The starting design was a 92-residue minibinder that laid three helices against a ferredoxin from Lactobacillales, covering a cysteine-bearing loop and the surface around it. Every structure and outcome described here came from computational prediction rather than measurement.

The target sequence was: MTLYAKVQQDACIACGLCQLAAPSLFSYDVNGIASYAPDHNTGSQPVADVAQVAFKLAYTRCPTHAIKRSNQPFPAPTPPRRPEL

The starting binder sequence was: GLSAREIRRLLRKHAELQLRILRADARGLPPGVSAREMRRDLREMRAAGLSPATNEIRNAQLRFPPSLSDEEKEREAMREVDRVADRAIAQQ

The predicted pose of the binder on its target:
């Protein structure tokens, strides 16, 4: 079973719980906002088989459900639209 | 900018809510913790160039001896928050 992960960062409340649950899978910026570390939060790399139990714990416990999962890679971000100068 | 008192209040408020989440044994948000309020406070901090003490508190939590009471853990975590606040105030 292939599983992809990404943090929806605008839902993250900077609580740090996911690193306690899955120490190797999440990193945090200076503002305490989580990223899925192995793929720099792009959702493009499968969750390794050895990491899936820890990922599920972090996923289930996230208080705002900011950690997302999918059977397919997450789409690449759309570049920000630049307003006319 | 924010006053020294406002900086300390915002940092301590977020840290108190963070500690409730870290201590909760239940999935989801514990009673009395609002995600909307926490996100609003984070936006206010970012607009003021202020970072929450999330990483400092998480690191302190990892160092606590198992025998510390919740009250002792909160005091130690708030000491970390005050150090973060002092640094942020000094950078004003």

Binder helices 1 and 2 met the target loop around I13, A14 and C15, making hydrogen bonds to its backbone and nonpolar contacts alongside. Helix 3 ran from target N31, in a second loop, to Q19 and L20 in a short target helix. Each trial applied swaps to the best binder so far, called the parent sequence, and was compared with it.

Trial 1 swapped M to V at position 38 in helix 2 and S to V at position 51 in helix 3. The methionine had rested on target I13, and the serine had hydrogen-bonded to target N31. The pair was predicted to be tolerated but was not retained. V38 still reached I13, whereas V51 only grazed target V30 and N31, suggesting that the serine's bond was dispensable here.

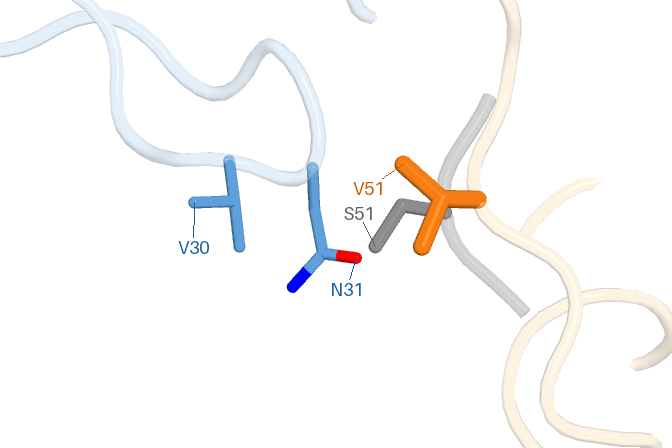
S to V at position 51, with the old side chain gray, the new one orange, and target V30 and N31 blue. These views use one predicted model apiece and draw its polar contacts as dashes; the text follows the consensus of the predictions, so the two can differ.

Trial 2 combined Q to Y at position 18 in helix 1, where glutamine had bonded to the backbone of target C15, with P to K at position 52, which had touched target N31. The variant was inferior by the score. Y18 bonded instead to the backbone of target I13 and A14, binder H14 lost those residues, and K52 found no lasting partner. The bulky ring may have disturbed the fit of helix 1.

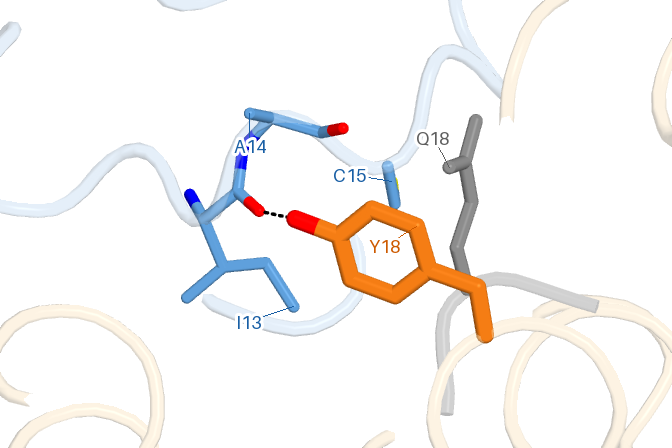
Q to Y at position 18, beside target I13, A14 and C15.

In trial 3, the swaps were R to N at position 39 in helix 2 and R to T at position 58 in helix 3. R39 had touched target A11, while R58 had stretched across target G16, Q19, L20 and Y28, bonding to Q19. These changes were predicted to be harmful. N39 only skimmed the target and T58 kept just G16 and L20, so lost reach was a plausible cause.

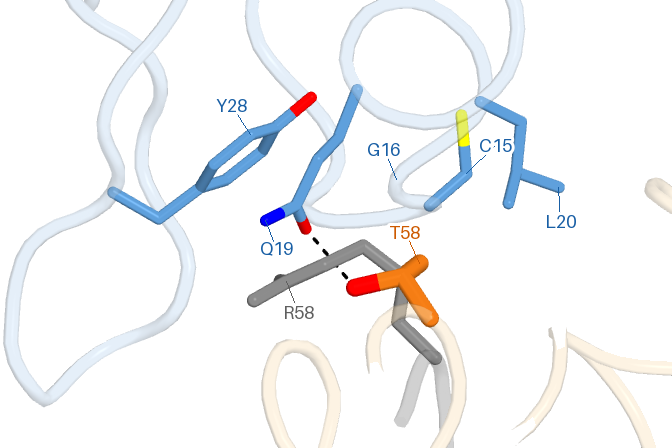
R to T at position 58, with target G16, Q19, L20 and Y28.

Trial 4 changed N to A at position 55 in helix 3, which had bonded to the backbone of target D29, and P to L at position 65, a loop residue without a regular partner. The result was markedly inferior by the score. A55 lost contact, L65 met target L20, and the binder shifted on the target. Either shortening the asparagine or freeing the loop from its rigid proline could have prompted the move.

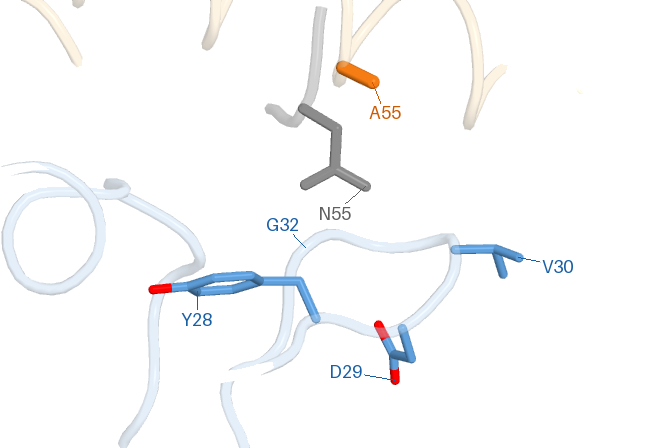
N to A at position 55, near target Y28, D29, V30 and G32.

Trial 5 altered helix 3 with L to Q at position 50 and T to F at position 54. L50 had brushed target N31, and T54 had contacted target A14, C15 and G32, bonding to the A14 backbone. The swaps were predicted to be harmless, and the parent sequence stayed. Neither new residue held on to the target, which suggested that the threonine's contacts were replaceable, perhaps by new ones such as binder A26 against target R61.

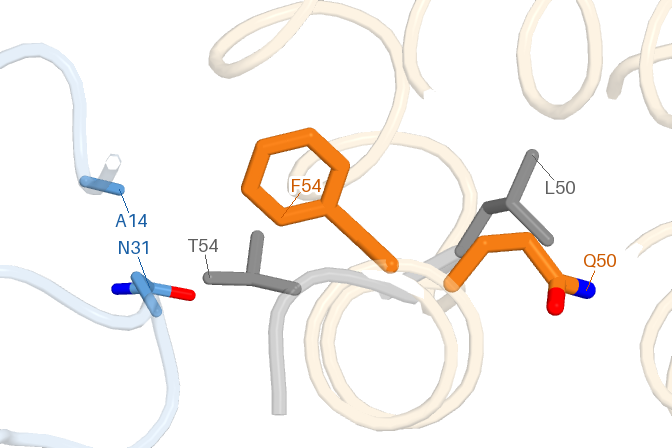
T to F at position 54 and L to Q at position 50 near target A14 and N31, with the old binder overlaid on the new pose.

Trial 6 introduced H to R at position 14 in helix 1 and N to R at position 55. The old residues had bonded to the target backbone at I13 and D29, respectively. The variant was about level by the score and was not adopted. Both arginines preserved those bonds, and R14 added one to target A14. Arginine could apparently serve as a substitute donor to backbone carbonyls.

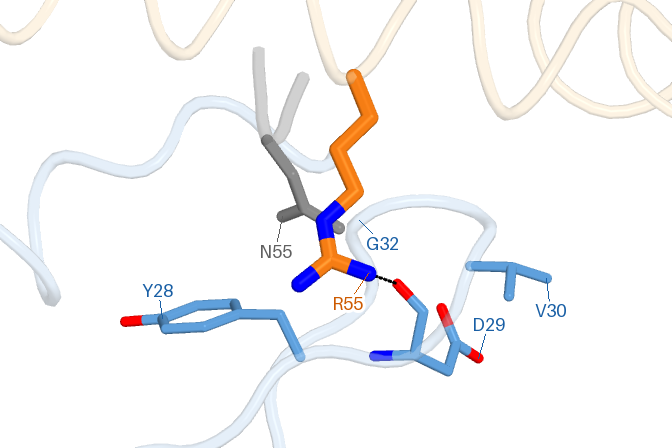
N to R at position 55, with target Y28, D29, V30 and G32.

Trial 7 paired R to W at position 39, previously against target A11, with Q to N at position 61 in helix 3, previously against target L20. This was predicted to be damaging. W39 touched target A11 and I13 and bonded to the C12 backbone, but the shorter N61 lost L20, and other helix 3 contacts lapsed. The gains around the tryptophan may not have repaid those losses.

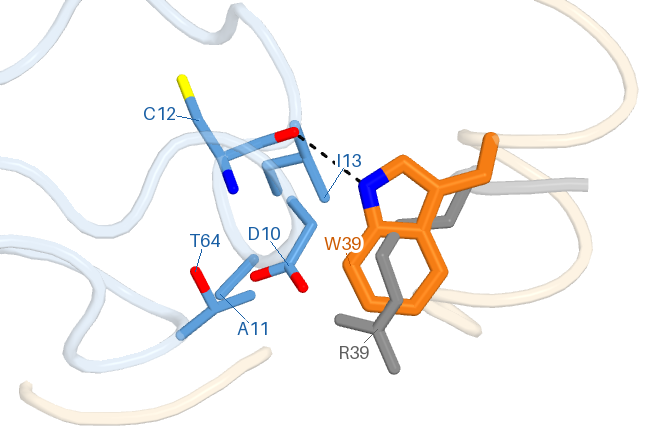
R to W at position 39, beside target A11, C12 and I13.

In trial 8, L to I at position 50, at the fringe of target N31, accompanied R to Q at position 58, whose arginine had spanned target G16, Q19, L20 and Y28. The changes were predicted to be tolerated, leaving the parent sequence in place. I50 remained peripheral, while Q58 lay against G16 and bonded to its backbone. A fairly long polar side chain therefore seemed sufficient here, even without a charge.

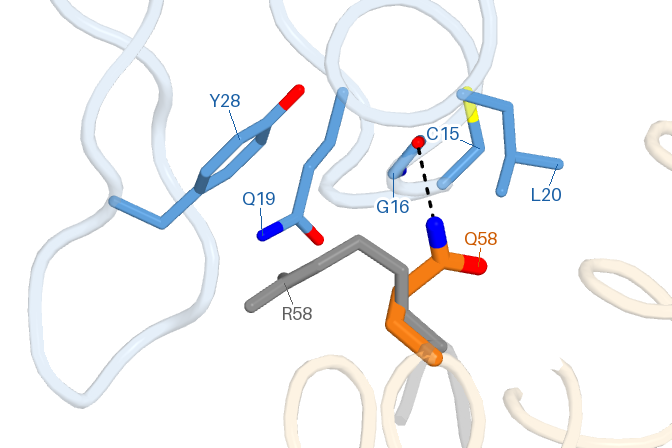
R to Q at position 58, near target G16, Q19, L20 and Y28.

Trial 9 made I to T at position 21 in helix 1, which had touched target C15 and P63, and L to I at position 62 in helix 3, which had touched target L20. By the score, the variant was inferior. T21 kept only P63, and although I62 still met L20, binder R58 no longer did. A smaller, more polar residue at 21 or altered branching at 62 could have loosened the nonpolar fit.

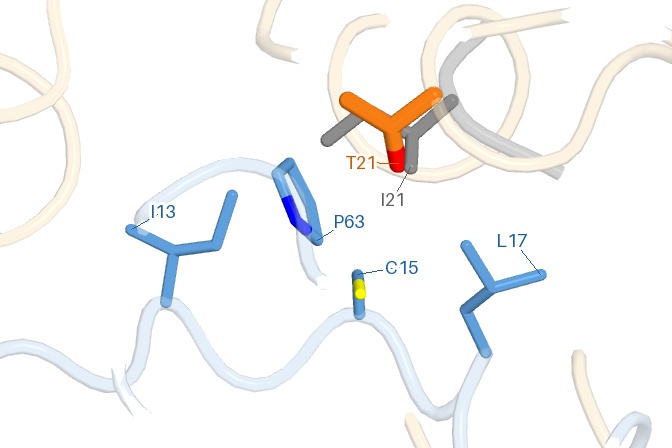
I to T at position 21, with target C15, L17 and P63.

Trial 10 returned to Q to Y at position 18, now with A to D at position 35 in helix 2. Q18 had bonded to the target C15 backbone, and A35 had lightly met target I13 and T64. The combination was predicted to be severely damaging. The binder could not be placed reliably, so no contacts were available to explain the result.

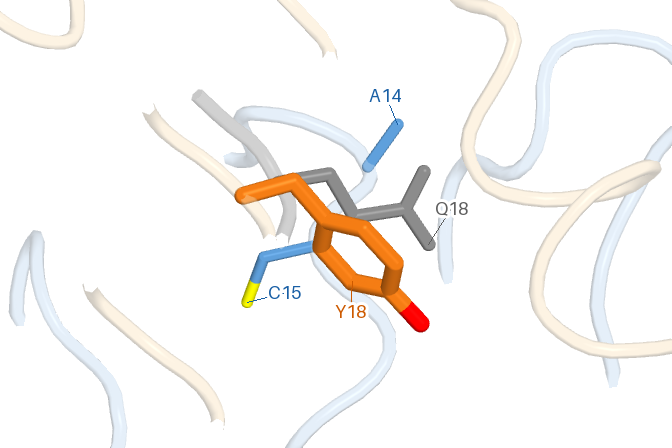
Q to Y at position 18, beside target A14 and C15.

Both swaps of trial 11 fell in helix 2: R to E at position 39, next to target A11, and L to I at position 42, which had covered target I13 and A14. The variant was far inferior by the score, and its placement was uncertain. Repulsion between the glutamate and nearby target D10 was one possibility, and a poorly fitting isoleucine another.

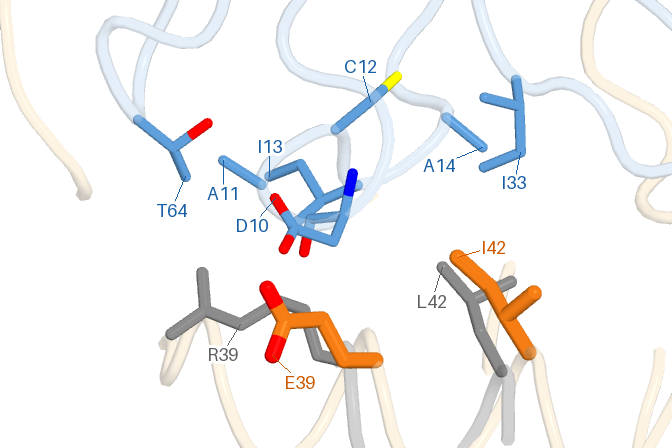
L to I at position 42 and R to E at position 39, with target D10, A11, I13 and A14.

Trial 12 swapped H to I at position 14 and T to Y at position 54, residues that had bonded to the backbone of target I13 and A14, respectively. Predicted to be harmless, the pair was not carried forward. I14 made no persistent contact, while Y54 maintained the bond to A14. The histidine's hydrogen bond thus appeared inessential.

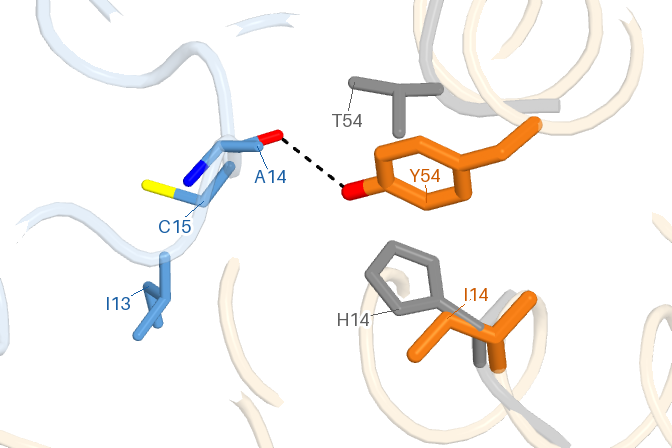
T to Y at position 54 and H to I at position 14 near target I13, A14 and C15, with the old binder overlaid on the new pose.

Trial 13 brought R to A at position 58 and L to R at position 62. Both old residues had touched target L20, with R58 also reaching target G16, Q19 and Y28. The swaps were predicted to be harmful. Both new residues contacted only L20, suggesting that an arginine one helical turn away could not take over the broader role of R58.

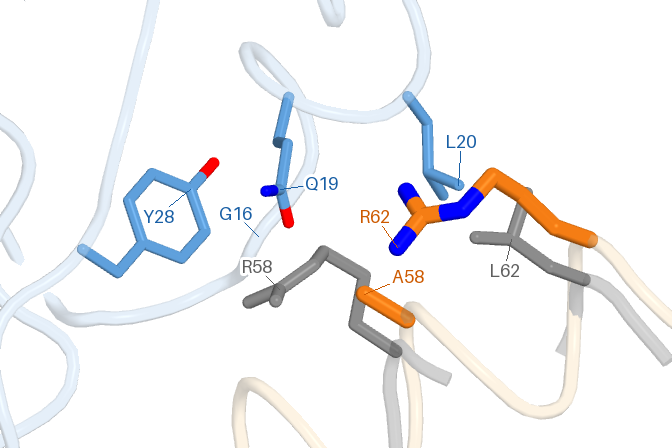
R to A at position 58 and L to R at position 62, with target G16, Q19, L20 and Y28.

Trial 14 tested G to A at position 28, in a loop grazing target R61 and P63, and R to H at position 46 in helix 2, at the edge of target N31 and I33. The score was little changed, and the parent sequence stood. H46 formed a hydrogen bond to N31, but binder H14 and L42 lost target A14, so gains and losses may have cancelled.

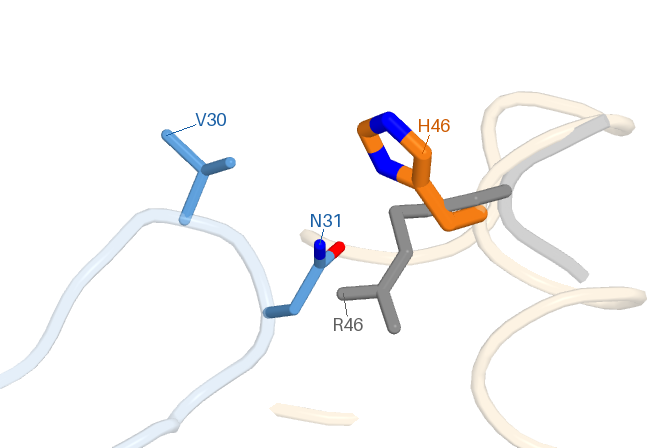
R to H at position 46 near target V30 and N31, with the old binder overlaid on the new pose.

Trial 15 changed neighbours in helix 2, M to F at position 45 and R to D at position 46. M45 had lacked a consistent target partner, and R46 had only skimmed target N31 and I33. This variant was superior by the score and became the parent sequence. D46 settled against N31, as did binder S51, while binder R39 and N55 bonded to the backbone of target D10 and V30, respectively. The short aspartate may have suited the N31 loop, or F45, still off the interface, may have adjusted the binder's own packing; their effects were not separated.

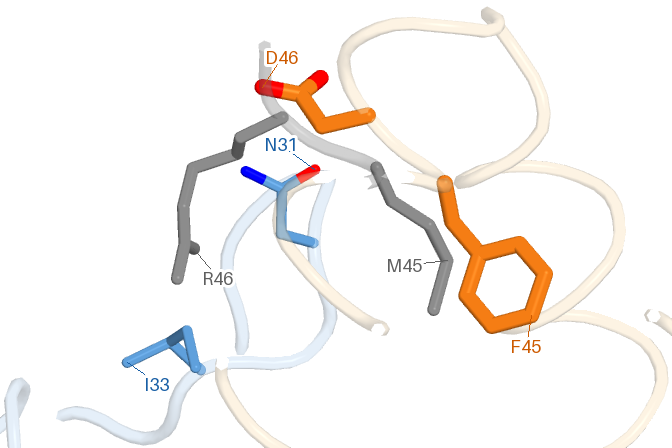
R to D at position 46 and M to F at position 45, with target N31 and I33.

On this background, trial 16 made L to V at position 29, a loop residue against target P63 and T64, and L to V at position 62, which now met target G16, Q19 and L20. The pair was predicted to be strongly harmful. V29 lost its contacts and V62 retained only G16. Valine, though also nonpolar, was probably too short at one or both sites.

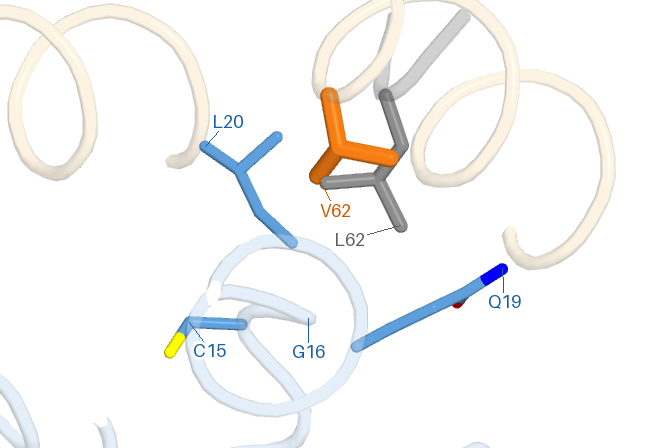
L to V at position 62, beside target G16, Q19 and L20.

Trial 17 joined Q to G at position 18 with S to D at position 51, replacing the residues bonded to the target C15 backbone and to target N31. The variant was greatly inferior by the score, and no dependable arrangement of the complex emerged. Glycine removed the bonding side chain and may have destabilized helix 1, although a charge at 51 could also have contributed.

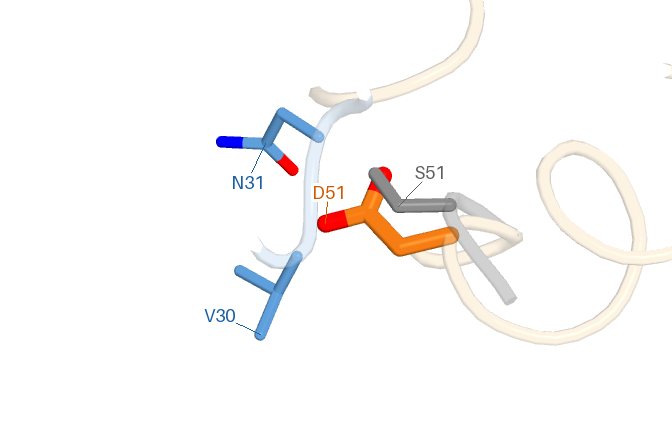
S to D at position 51 near target V30 and N31, with the variant overlaid on the earlier design's pose.

In trial 18, A to R at position 35, marginal to target I13 and T64, came with L to A at position 42, which had lain on target I13 and A14. These swaps were predicted to be highly damaging. R35 reached target A11 and I13, but A42 touched only target N31, where binder D46 lost its contact and S51 its hydrogen bond. Loss of the leucine's nonpolar cover was a likely cause, though crowding by arginine could not be excluded.

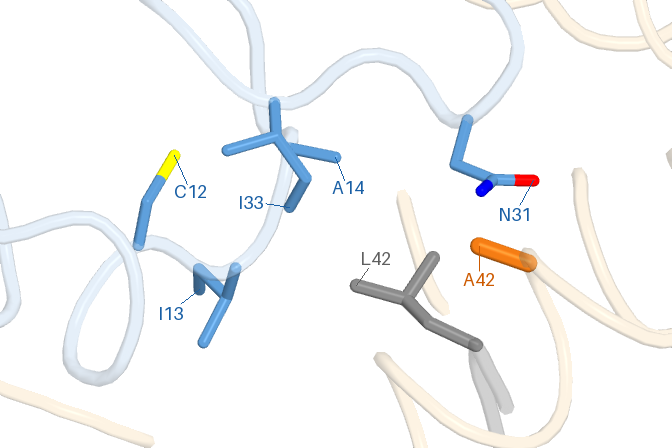
L to A at position 42, with target I13, A14 and N31.

Trial 19 swapped T to M at position 54, which had no stable target contact in this parent sequence, and N to L at position 55, which had bonded to the backbone of target V30. The pair was predicted to be advantageous and was kept. L55 lay against target N31 and G32, M54 brushed N31, and binder R58 gained contact with target G16. A close nonpolar fit may have served this loop better than an exposed hydrogen bond, but neither swap was tested alone.

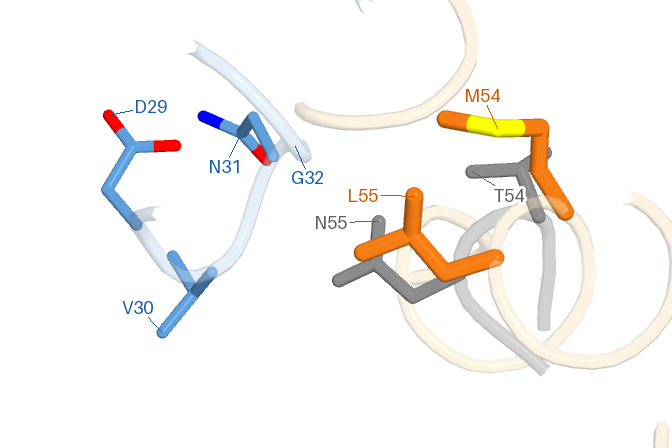
N to L at position 55 and T to M at position 54, with target D29, V30, N31 and G32.

The best design overall came from trial 19 and was superior to the start by the score. It carried F45 and D46 from trial 15, together with M54 and L55, and its interface was predicted with confidence.

Its sequence was: GLSAREIRRLLRKHAELQLRILRADARGLPPGVSAREMRRDLREFDAAGLSPAMLEIRNAQLRFPPSLSDEEKEREAMREVDRVADRAIAQQ

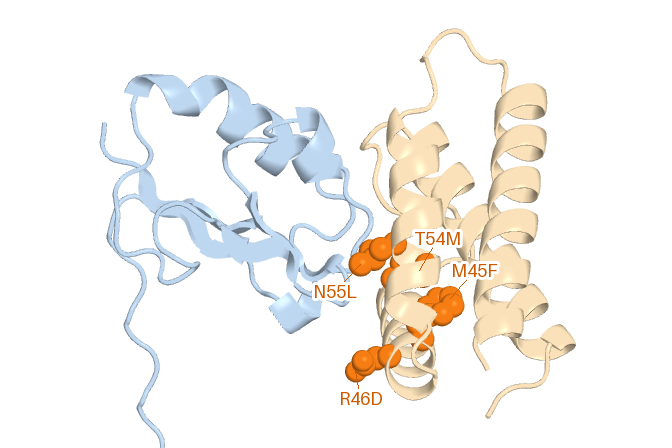
The whole final complex, with the target pale blue, the binder pale orange, and side chains that differ from the start as orange spheres.

The predictions favored a binder that met the target's cysteine-bearing loop with both backbone hydrogen bonds and nonpolar cover. Binder Q18 bonded to the target backbone at C15, R39 at Q9 and C12, and R58 at A14, while binder M38 and L42 covered target I13. Long polar side chains suited the bonding positions, with glutamine tolerated at 58, and valine could stand in at 38. Around this centre, binder leucines 22, 29 and 62 reached target L17, P63 and L20, respectively, and binder D25 formed a salt bridge with target R61. At the target's N31 loop, the favored combination was short polar residues at 46 and 51 with leucine at 55, accompanied by F45 and M54. Positions 14, 50 and 54 accepted varied chemistry.

The predictions disfavored variants with tyrosine or glycine at 18, threonine at 21, short residues at 58, or valine, isoleucine or alanine where these replaced the leucines at 29, 42 and 62. The same held for variants that replaced R39, put a charge at 35, or combined alanine at 55 with leucine at 65. Because every swap had a partner, these cautions were firmest where different pairings agreed, which argued for keeping Q18, R39, L42, L62, a small residue at 35 and a long polar side chain at 58.